Side-chain changes in a minibinder against an ArsR family protein

The binder covers a mostly helical surface on a putative transcriptional regulatory protein of the ArsR family from Pseudomonadota. This surface mixes positively charged arginines and other polar groups with leucine and alanine side chains. The binder is a 68-residue minibinder with three helices. All structures and outcomes described here are computed predictions, and none comes from an experiment.

Target sequence: MEISHAVAALGALAQQTRLRVFRLLITEGAKGLPATEIAARLGVRRNLMSAHLRALHQAGLSISRREGRQIYHAVDVAAVRHLLTFLVQDCCQGNADQCASLLNDILPLTGCKGEASMGQELLN

Starting binder sequence: QFKSIDEYLDFQAELYAKFFPNPEDKEVIKQFFELIKNDPKQTDEEKEQVAQEFAEDMAEDIREELAQ

Predicted structure:
């Protein structure tokens, strides 16, 4: 990932509504949501939501697909992975223990797997 | 008429920002047109088409509000 692409992605997230859209779409997974549903859930006018979604898409943080008469928006998980990798890829060059601590604090090893009982025990 | 696509998009941004009294929303609209203006992957004609689609959507929203 080039630094200019990372700057664009971070700039797209640097707005309250766009960050809320991003966090909402992360929880919806690959299915995503149509723009009208996103607008309704966040209480945002249609044209404003369209502007926000275009900013996320143009920065490479979201993908869209047509399903019938509707366009569904989802987070591009690969793009997010590349952005996070770019931000932390040199972390271990200075201090491996601090780097490992940071990464474990962000996502515990089992926290995202949907193995709720085991994941909850590890998050203790 | 407009001397450049950039002047056209600046005019569109100012025009449509007037429909959003909240200053934060005005900024979102202005940034939308800045993104179109600065997109290196789009031709002037593609940029004009995106602005026209935005205008058509806006006209529909206004028409729906007046019908209420």
């Amino acid at each position: 990932m080039e630094i200019s692409h990372a700057v664009a992605a971070l700039g797209a997230l640097a707005q309250q509504t766009r960050l809320r859209v991003f966090r909402l779409l992360i929880t919806e997974g690959a299915k995503g949501l149509p723009a009208t549903e996103i607008a309704a859930r966040l209480g945002v006018r249609r044209n404003l939501m369209s502007a926000h979604l275009r900013a996320l898409h143009q920065a490479g943080l979201s993908i869209s697909r047509r399903e019938g008469r509707q366009i569904y928006h989802a987070v591009d998980v690969a793009a997010v992975r590349h952005l996070l990798t770019f931000l932390v890829q040199d972390c271990c060059q200075g201090n491996a223990d601090q780097c490992a601590s940071l990464l474990n604090d962000i996502l515990p090893l089992t926290g995202c797997k949907g193995e709720a009982s085991m994941g909850q025990e590890l998050l203790n | 008429q407009f001397k450049s696509i950039d002047e056209y998009l600046d005019f569109q941004a100012e025009l449509y920002a007037k429909f959003f009294p909240n200053p934060e929303d005005k900024e979102v609209i202005k940034q939308f047109f800045e993104l179109i203006k600065n997109d290196p992957k789009q031709t002037d004609e593609e940029k004009e088409q995106v602005a026209q689609e935005f205008a058509e959507d806006m006209a529909e929203d206004i028409r729906e509000e007046l019908a209420q």

In the starting model, binder F20, D25, V28 and I29 gather around target L48, while binder F32 and L35 lie against target A51, R54 and A55. The binder's third helix covers target N47 and pairs D61, E64 and E65 with target R45 and R46. Each step changes binder residues in the parent, meaning the best design so far.

Step 1 combines F20W, V50L and F54A, and the calculation strongly disfavors it. In the parent, loop residue F20 rests against target R45 and L48, while V50 and F54 in the third helix meet target R54 and N47, respectively. The variant cannot be placed reliably on the target. Crowding at the enlarged positions or loss of the F54 ring could be responsible.

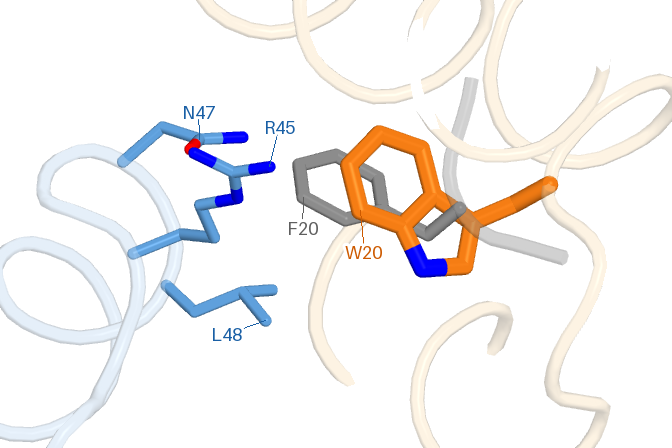
F20W beside target R45, N47 and L48, with the old side chain in gray, the new one in orange and target residues in blue. Each close-up shows one of several predicted models, with close polar atoms joined by dashes; the description keeps to bonds found in a majority of the models.

In step 2, D25I and D57E make the modelled interaction much weaker. D25 in the second helix originally lies against target L48, and D57 in the third only grazes target N47. Isoleucine might seem a natural partner for leucine, but the model finds no dependable arrangement, so the cause stays open.

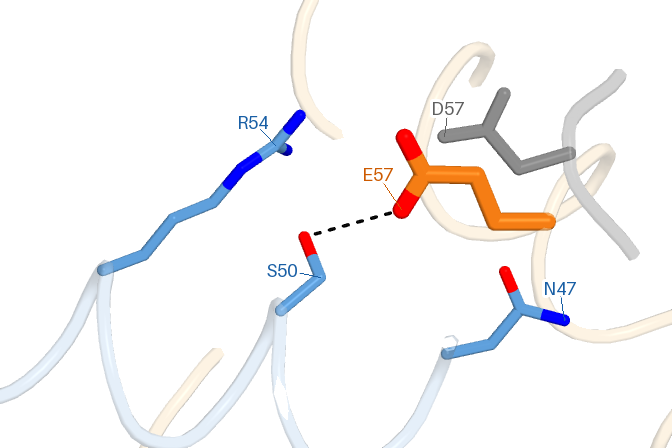
D57E with target N47, S50 and R54.

Step 3, V28E with E64R, is disfavored by the calculation. The first change puts a charge where the second helix's valine fits against target L48 and H52. The second turns a salt-bridge partner of target R46 into a like charge. Either could explain why the binder's placement becomes uncertain.

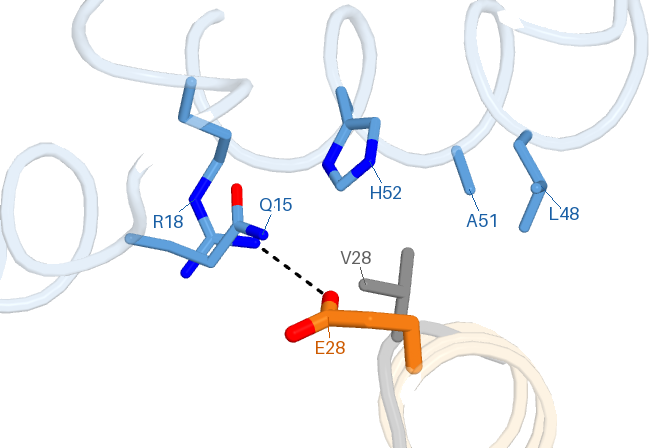
V28E among target Q15, R18, L48, A51 and H52.

F20Y and M58L, in step 4, leave the modelled interaction about the same. Tyrosine preserves the ring's contacts with target R45 and L48 and adds a hydrogen bond to target N47. Leucine in the third helix touches that asparagine as methionine does. The extra bond brings no evident net gain, and the starting design remains the parent.

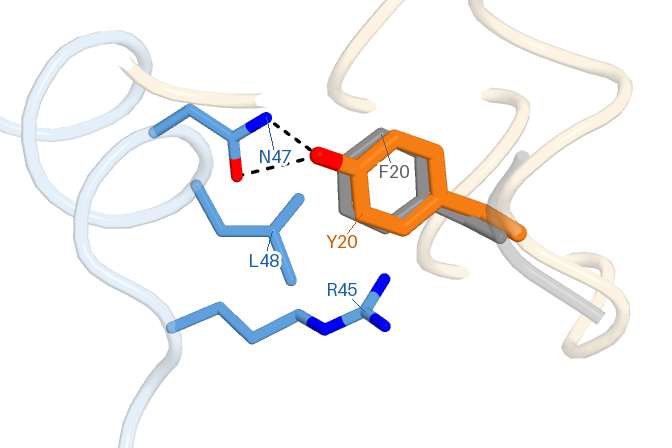
F20Y beside target R45, N47 and L48.

Step 5 introduces I29V and E65D, with essentially no change in the calculated result. The smaller valine retains only slight contact with target L48, while aspartate keeps the salt bridge to target R45. Binder D57 gains contact with target N47 and a hydrogen bond to target S50, and binder D61 bonds to the backbone of target R46. Neither change is kept.

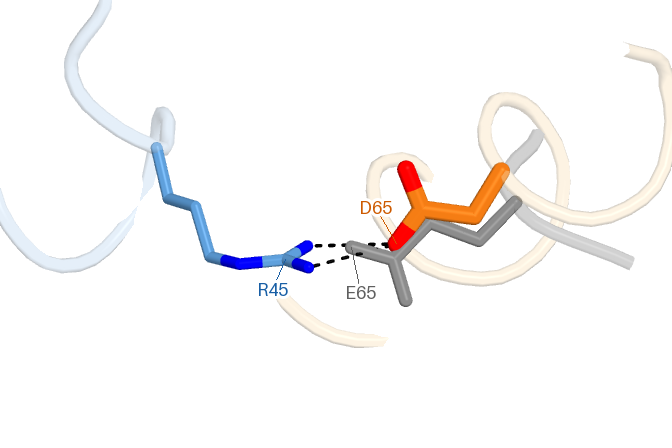
E65D near target R45, with the old binder laid onto the new pose.

With F32Q, Q42Y and F54Y in step 6, the modelled interaction gets far weaker. Glutamine replaces a second-helix ring that covers target A51 and R54. One tyrosine enters a loop that skims target R54, and the other adds a hydroxyl to the ring beside target N47. No reliable complex emerges, plausibly through lost nonpolar packing, although the three effects cannot be separated.

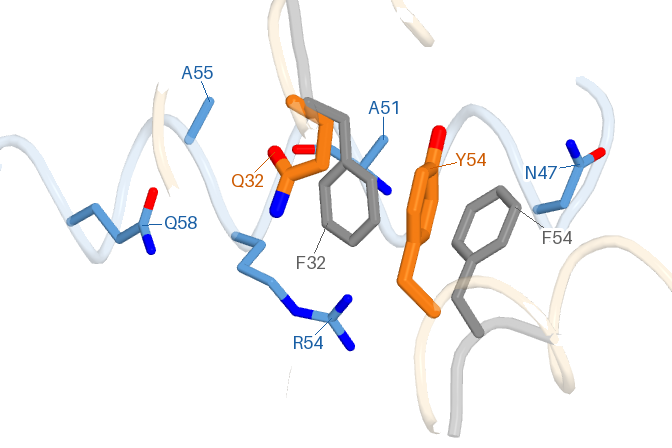
F32Q and F54Y with target N47, A51, R54, A55 and Q58.

Step 7 pairs F20G with F54I and is heavily disfavored by the calculation. The binder loses the ring against target R45 and L48 along with the ring against target N47, and its position becomes uncertain. Glycine may also loosen the loop.

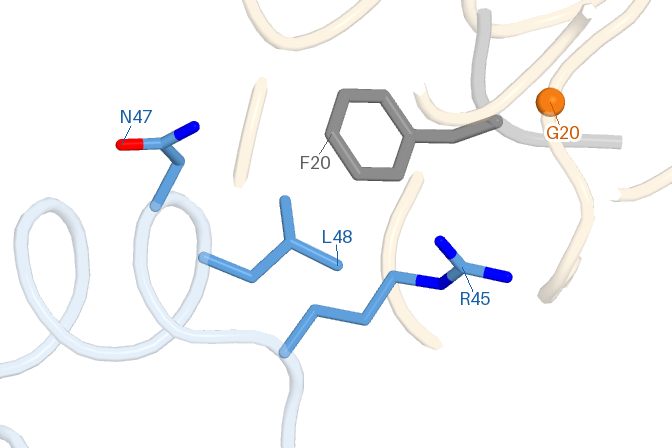
F20G beside target R45, N47 and L48.

D61M, E64K and E65Q greatly weaken the modelled interaction in step 8. They remove the third-helix acids that form salt bridges with target R45 and R46, and lysine adds a positive charge there. Lost charge complementarity is a likely reason that the model no longer settles on a bound arrangement.

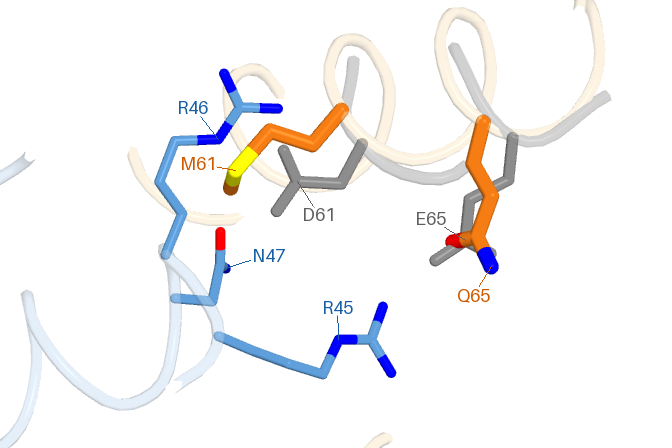
D61M and E65Q near target R45, R46 and N47, with the variant laid onto the earlier design's pose.

Step 9 combines I29V with Q42L, and the calculation favors it. Valine again draws back from target L48, and loop position 42 still only brushes target R54. Elsewhere, binder V28 loses its packing against target L48, binder D57 meets target N47, and binder D61 adds packing and a backbone hydrogen bond with target R46. Similar contacts appear without benefit in step 5, so they do not fully explain the gain. This variant becomes the parent.

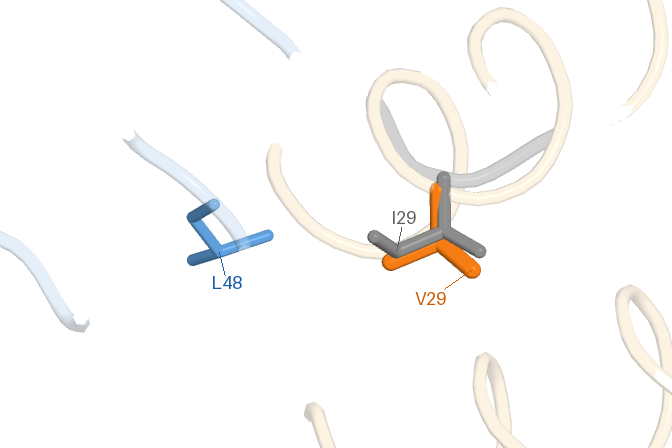
I29V beside target L48.

In step 10, P23E, Q52K and D61E give a weaker modelled interaction. Binder positions 23 and 52 make no lasting target contact before or after. The longer glutamate at 61 touches target R45 and R46 and bonds to the target backbone, but lacks the salt bridge to R46. That loss, with binder D57 leaving target N47, may account for the result.

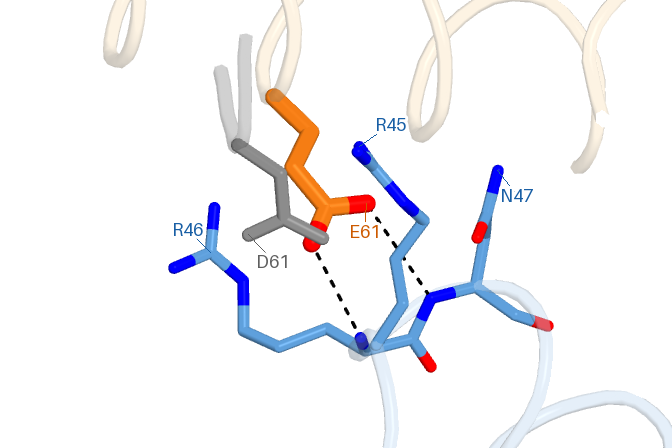
D61E with target R45, R46 and N47.

E24N, Q31A and L35Y, in step 11, are strongly disfavored by the calculation. All lie in the second helix. Positions 24 and 31 lose faint contacts with target Q16 and R18, while tyrosine meets target A55 and Q58 just as leucine does. The ring may fit less well, but the contacts alone do not explain so large a decline.

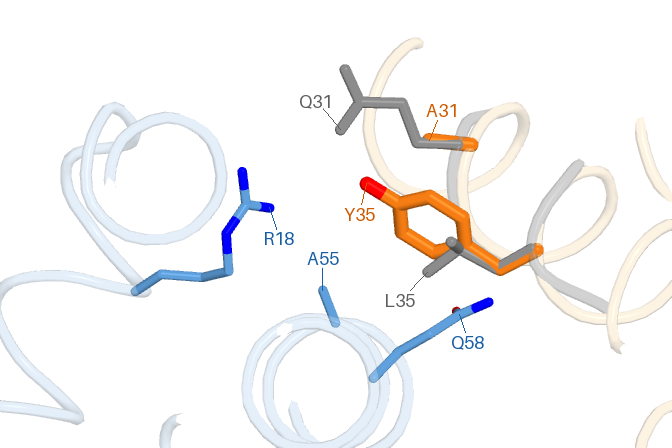
L35Y and Q31A with target R18, A55 and Q58.

Step 12 brings Q12H, Q31K and M58G, and the modelled interaction gets stronger. Position 12 in the first helix has no persistent target contact, K31 gives up a marginal one with target R18, and G58 only skims target N47. Binder V28 regains target L48, and binder E60 now lies against target R46. Removing the methionine may let the helices settle differently, though no change is tested alone. All three pass into the new parent.

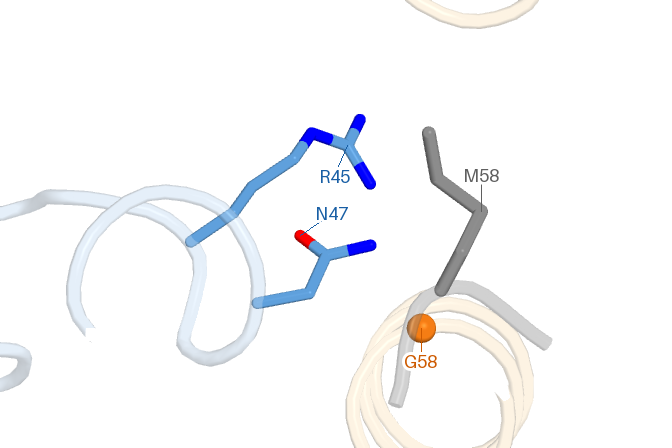
M58G near target R45 and N47.

For L35F with E65L, step 13, the modelled interaction is much weaker. Phenylalanine keeps contact with target A55 and also reaches target Q58. Leucine at 65, however, cannot form the salt bridge to target R45 and loses steady contact. The missing charge and the added bulk are both possible causes.

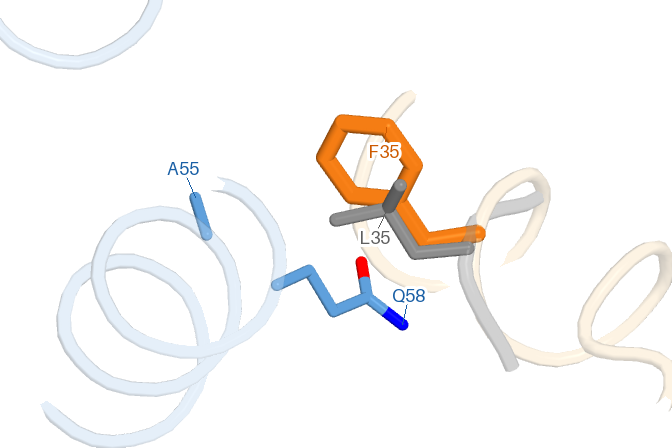
L35F beside target A55 and Q58.

Step 14 joins L35F to E60W, and the calculation disfavors it by a wide margin. Large rings replace the leucine on target A55 and the acid alongside target R46, leaving no trustworthy placement. Each variant with an aromatic residue at 35 fares badly, which suggests limited room, although each carries other changes too.

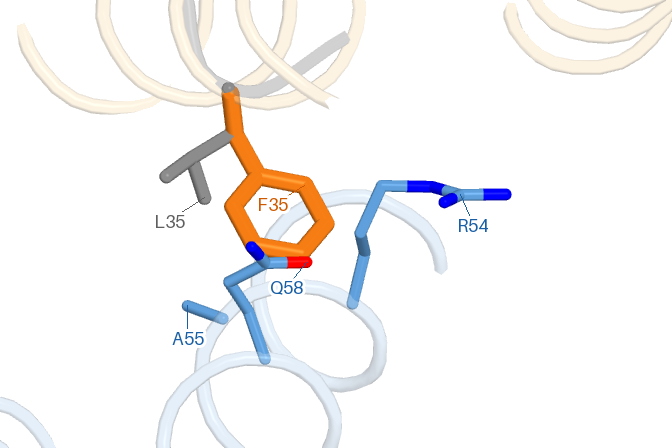
L35F near target R54, A55 and Q58, with the variant laid onto the earlier design's pose.

F54K and E65Y sharply weaken the modelled interaction in step 15. Lysine replaces the ring on target N47, bringing positive charge toward an arginine-rich surface, and tyrosine removes the acid paired with target R45. Either could contribute to the poorly defined complex.

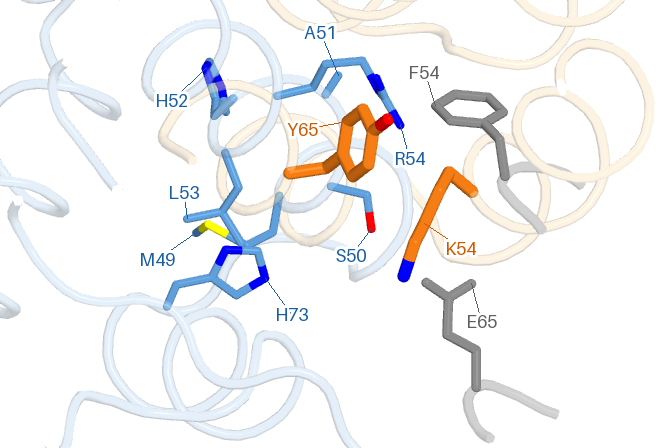
F54K and E65Y with target M49, S50, A51, H52, L53, R54 and H73, the variant laid onto the earlier design's pose.

Step 16 tests F20Y with V50I, a pair the calculation disfavors. Tyrosine again hydrogen-bonds to target N47 and touches target L48, but this time loses target R45. Isoleucine maintains contact with target R54, and binder F54 gains a backbone hydrogen bond to target N47. The new bonds may not make up for the lost arginine packing.

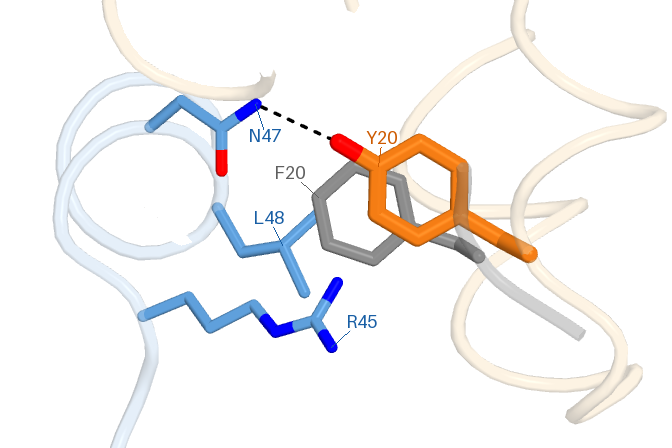
F20Y with target R45, N47 and L48.

Step 17 tests Y16H with V50I, and the modelled interaction strengthens. Neither residue at first-helix position 16 contacts the target steadily, and I50 now only grazes target R54. In the second helix, I36 comes to rest against that arginine and E24 hydrogen-bonds to target Q15. The benefit therefore appears indirect, and step 16 suggests that V50I does not assure it. Both changes are carried forward.

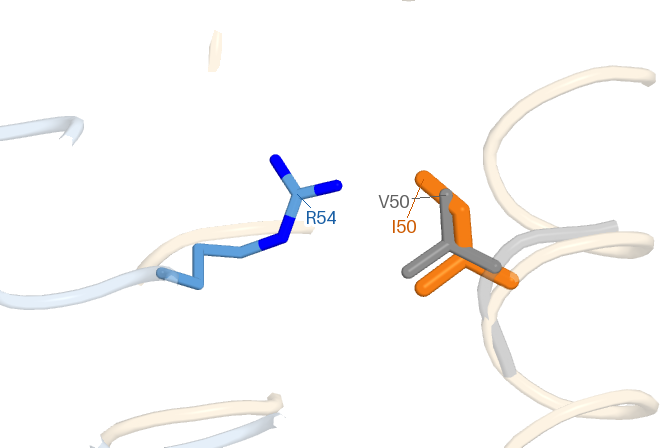
V50I beside target R54.

V28A, L35E and E64K, in step 18, are disfavored by the calculation. Alanine scarcely reaches target L48 and H52, glutamate loses target A55, and lysine places a positive charge near target R46. Binder D61 also loses its salt bridge to that arginine and its packing with target R45. New salt bridges from binder D39 to target R54 and from binder D57 to target R46 apparently fail to compensate.

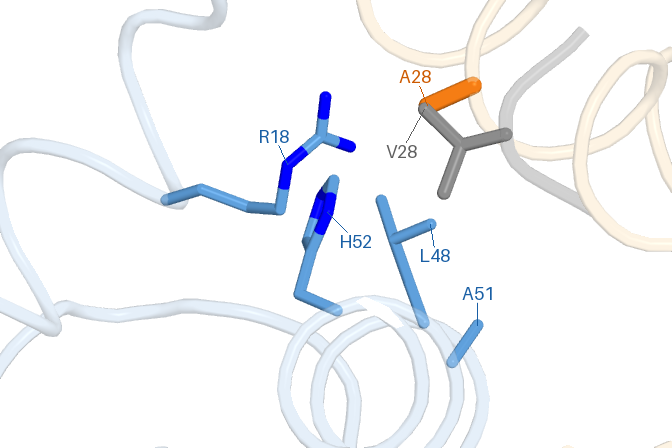
V28A among target R18, L48, A51 and H52.

In step 19, F20T and D25Y make the modelled interaction far weaker. Tyrosine at 25 preserves contact with target L48, but threonine at 20 no longer engages target R45 or L48. Loss of the loop's aromatic packing is the more apparent explanation, consistent with step 7.

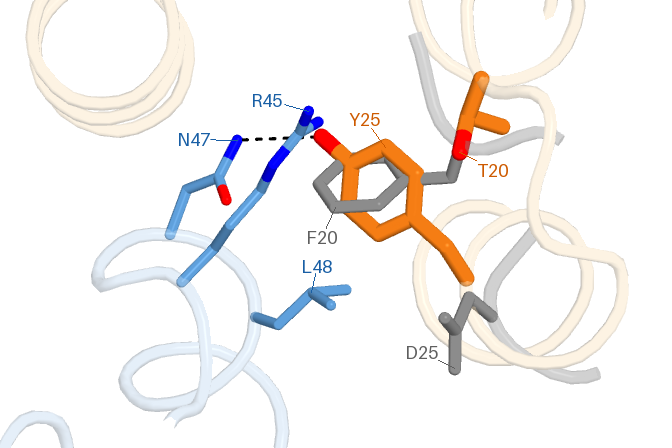
D25Y and F20T with target R45, N47 and L48.

The best design overall is that of step 17, which the calculation strongly favors over the start. It carries Q12H, Y16H, I29V, Q31K, Q42L, V50I and M58G.

Final binder sequence: QFKSIDEYLDFHAELHAKFFPNPEDKEVVKKFFELIKNDPKLTDEEKEQIAQEFAEDGAEDIREELAQ

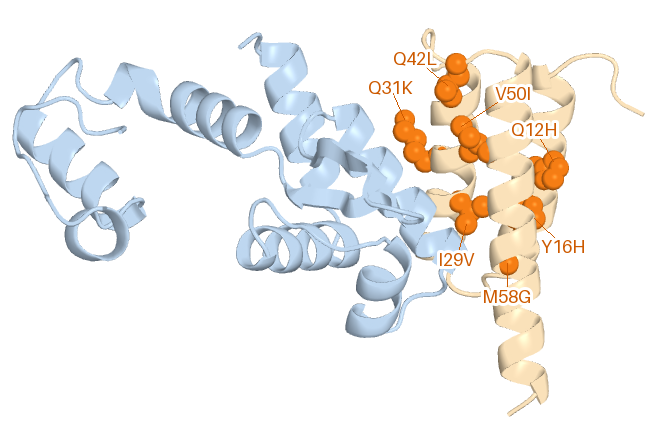
The whole final complex, with the target in pale blue, the binder in pale orange and side chains that differ from the start as orange spheres.

The predictions favor a binder that offers acids to target R45 and R46 and well-fitted nonpolar side chains to the neighboring helical surface. Binder D61, E64 and E65 supply the salt bridges, with E60 and D57 making contacts alongside. Aspartate appears preferable at 61, while either acid seems acceptable at 65. The packing calls for phenylalanine at 20 against target R45 and L48, at 32 against target A51 and R54, and at 54 against target N47. Medium aliphatic side chains suit position 28, against target L48 and H52, and position 35, against target A55. Binder E24, D25 and I36 complete the interface.

The calculation disfavors variants that neutralize or reverse the acidic patch, strip out the phenylalanine rings, put charge at 28 or 35, or place a ring at 35. Added hydrogen bonds do not by themselves assure a stronger modelled interaction. The favored variants preserve the main contacts and alter residues at or beyond the edge of the interface. Because every step combines changes, these preferences for individual positions remain inferences.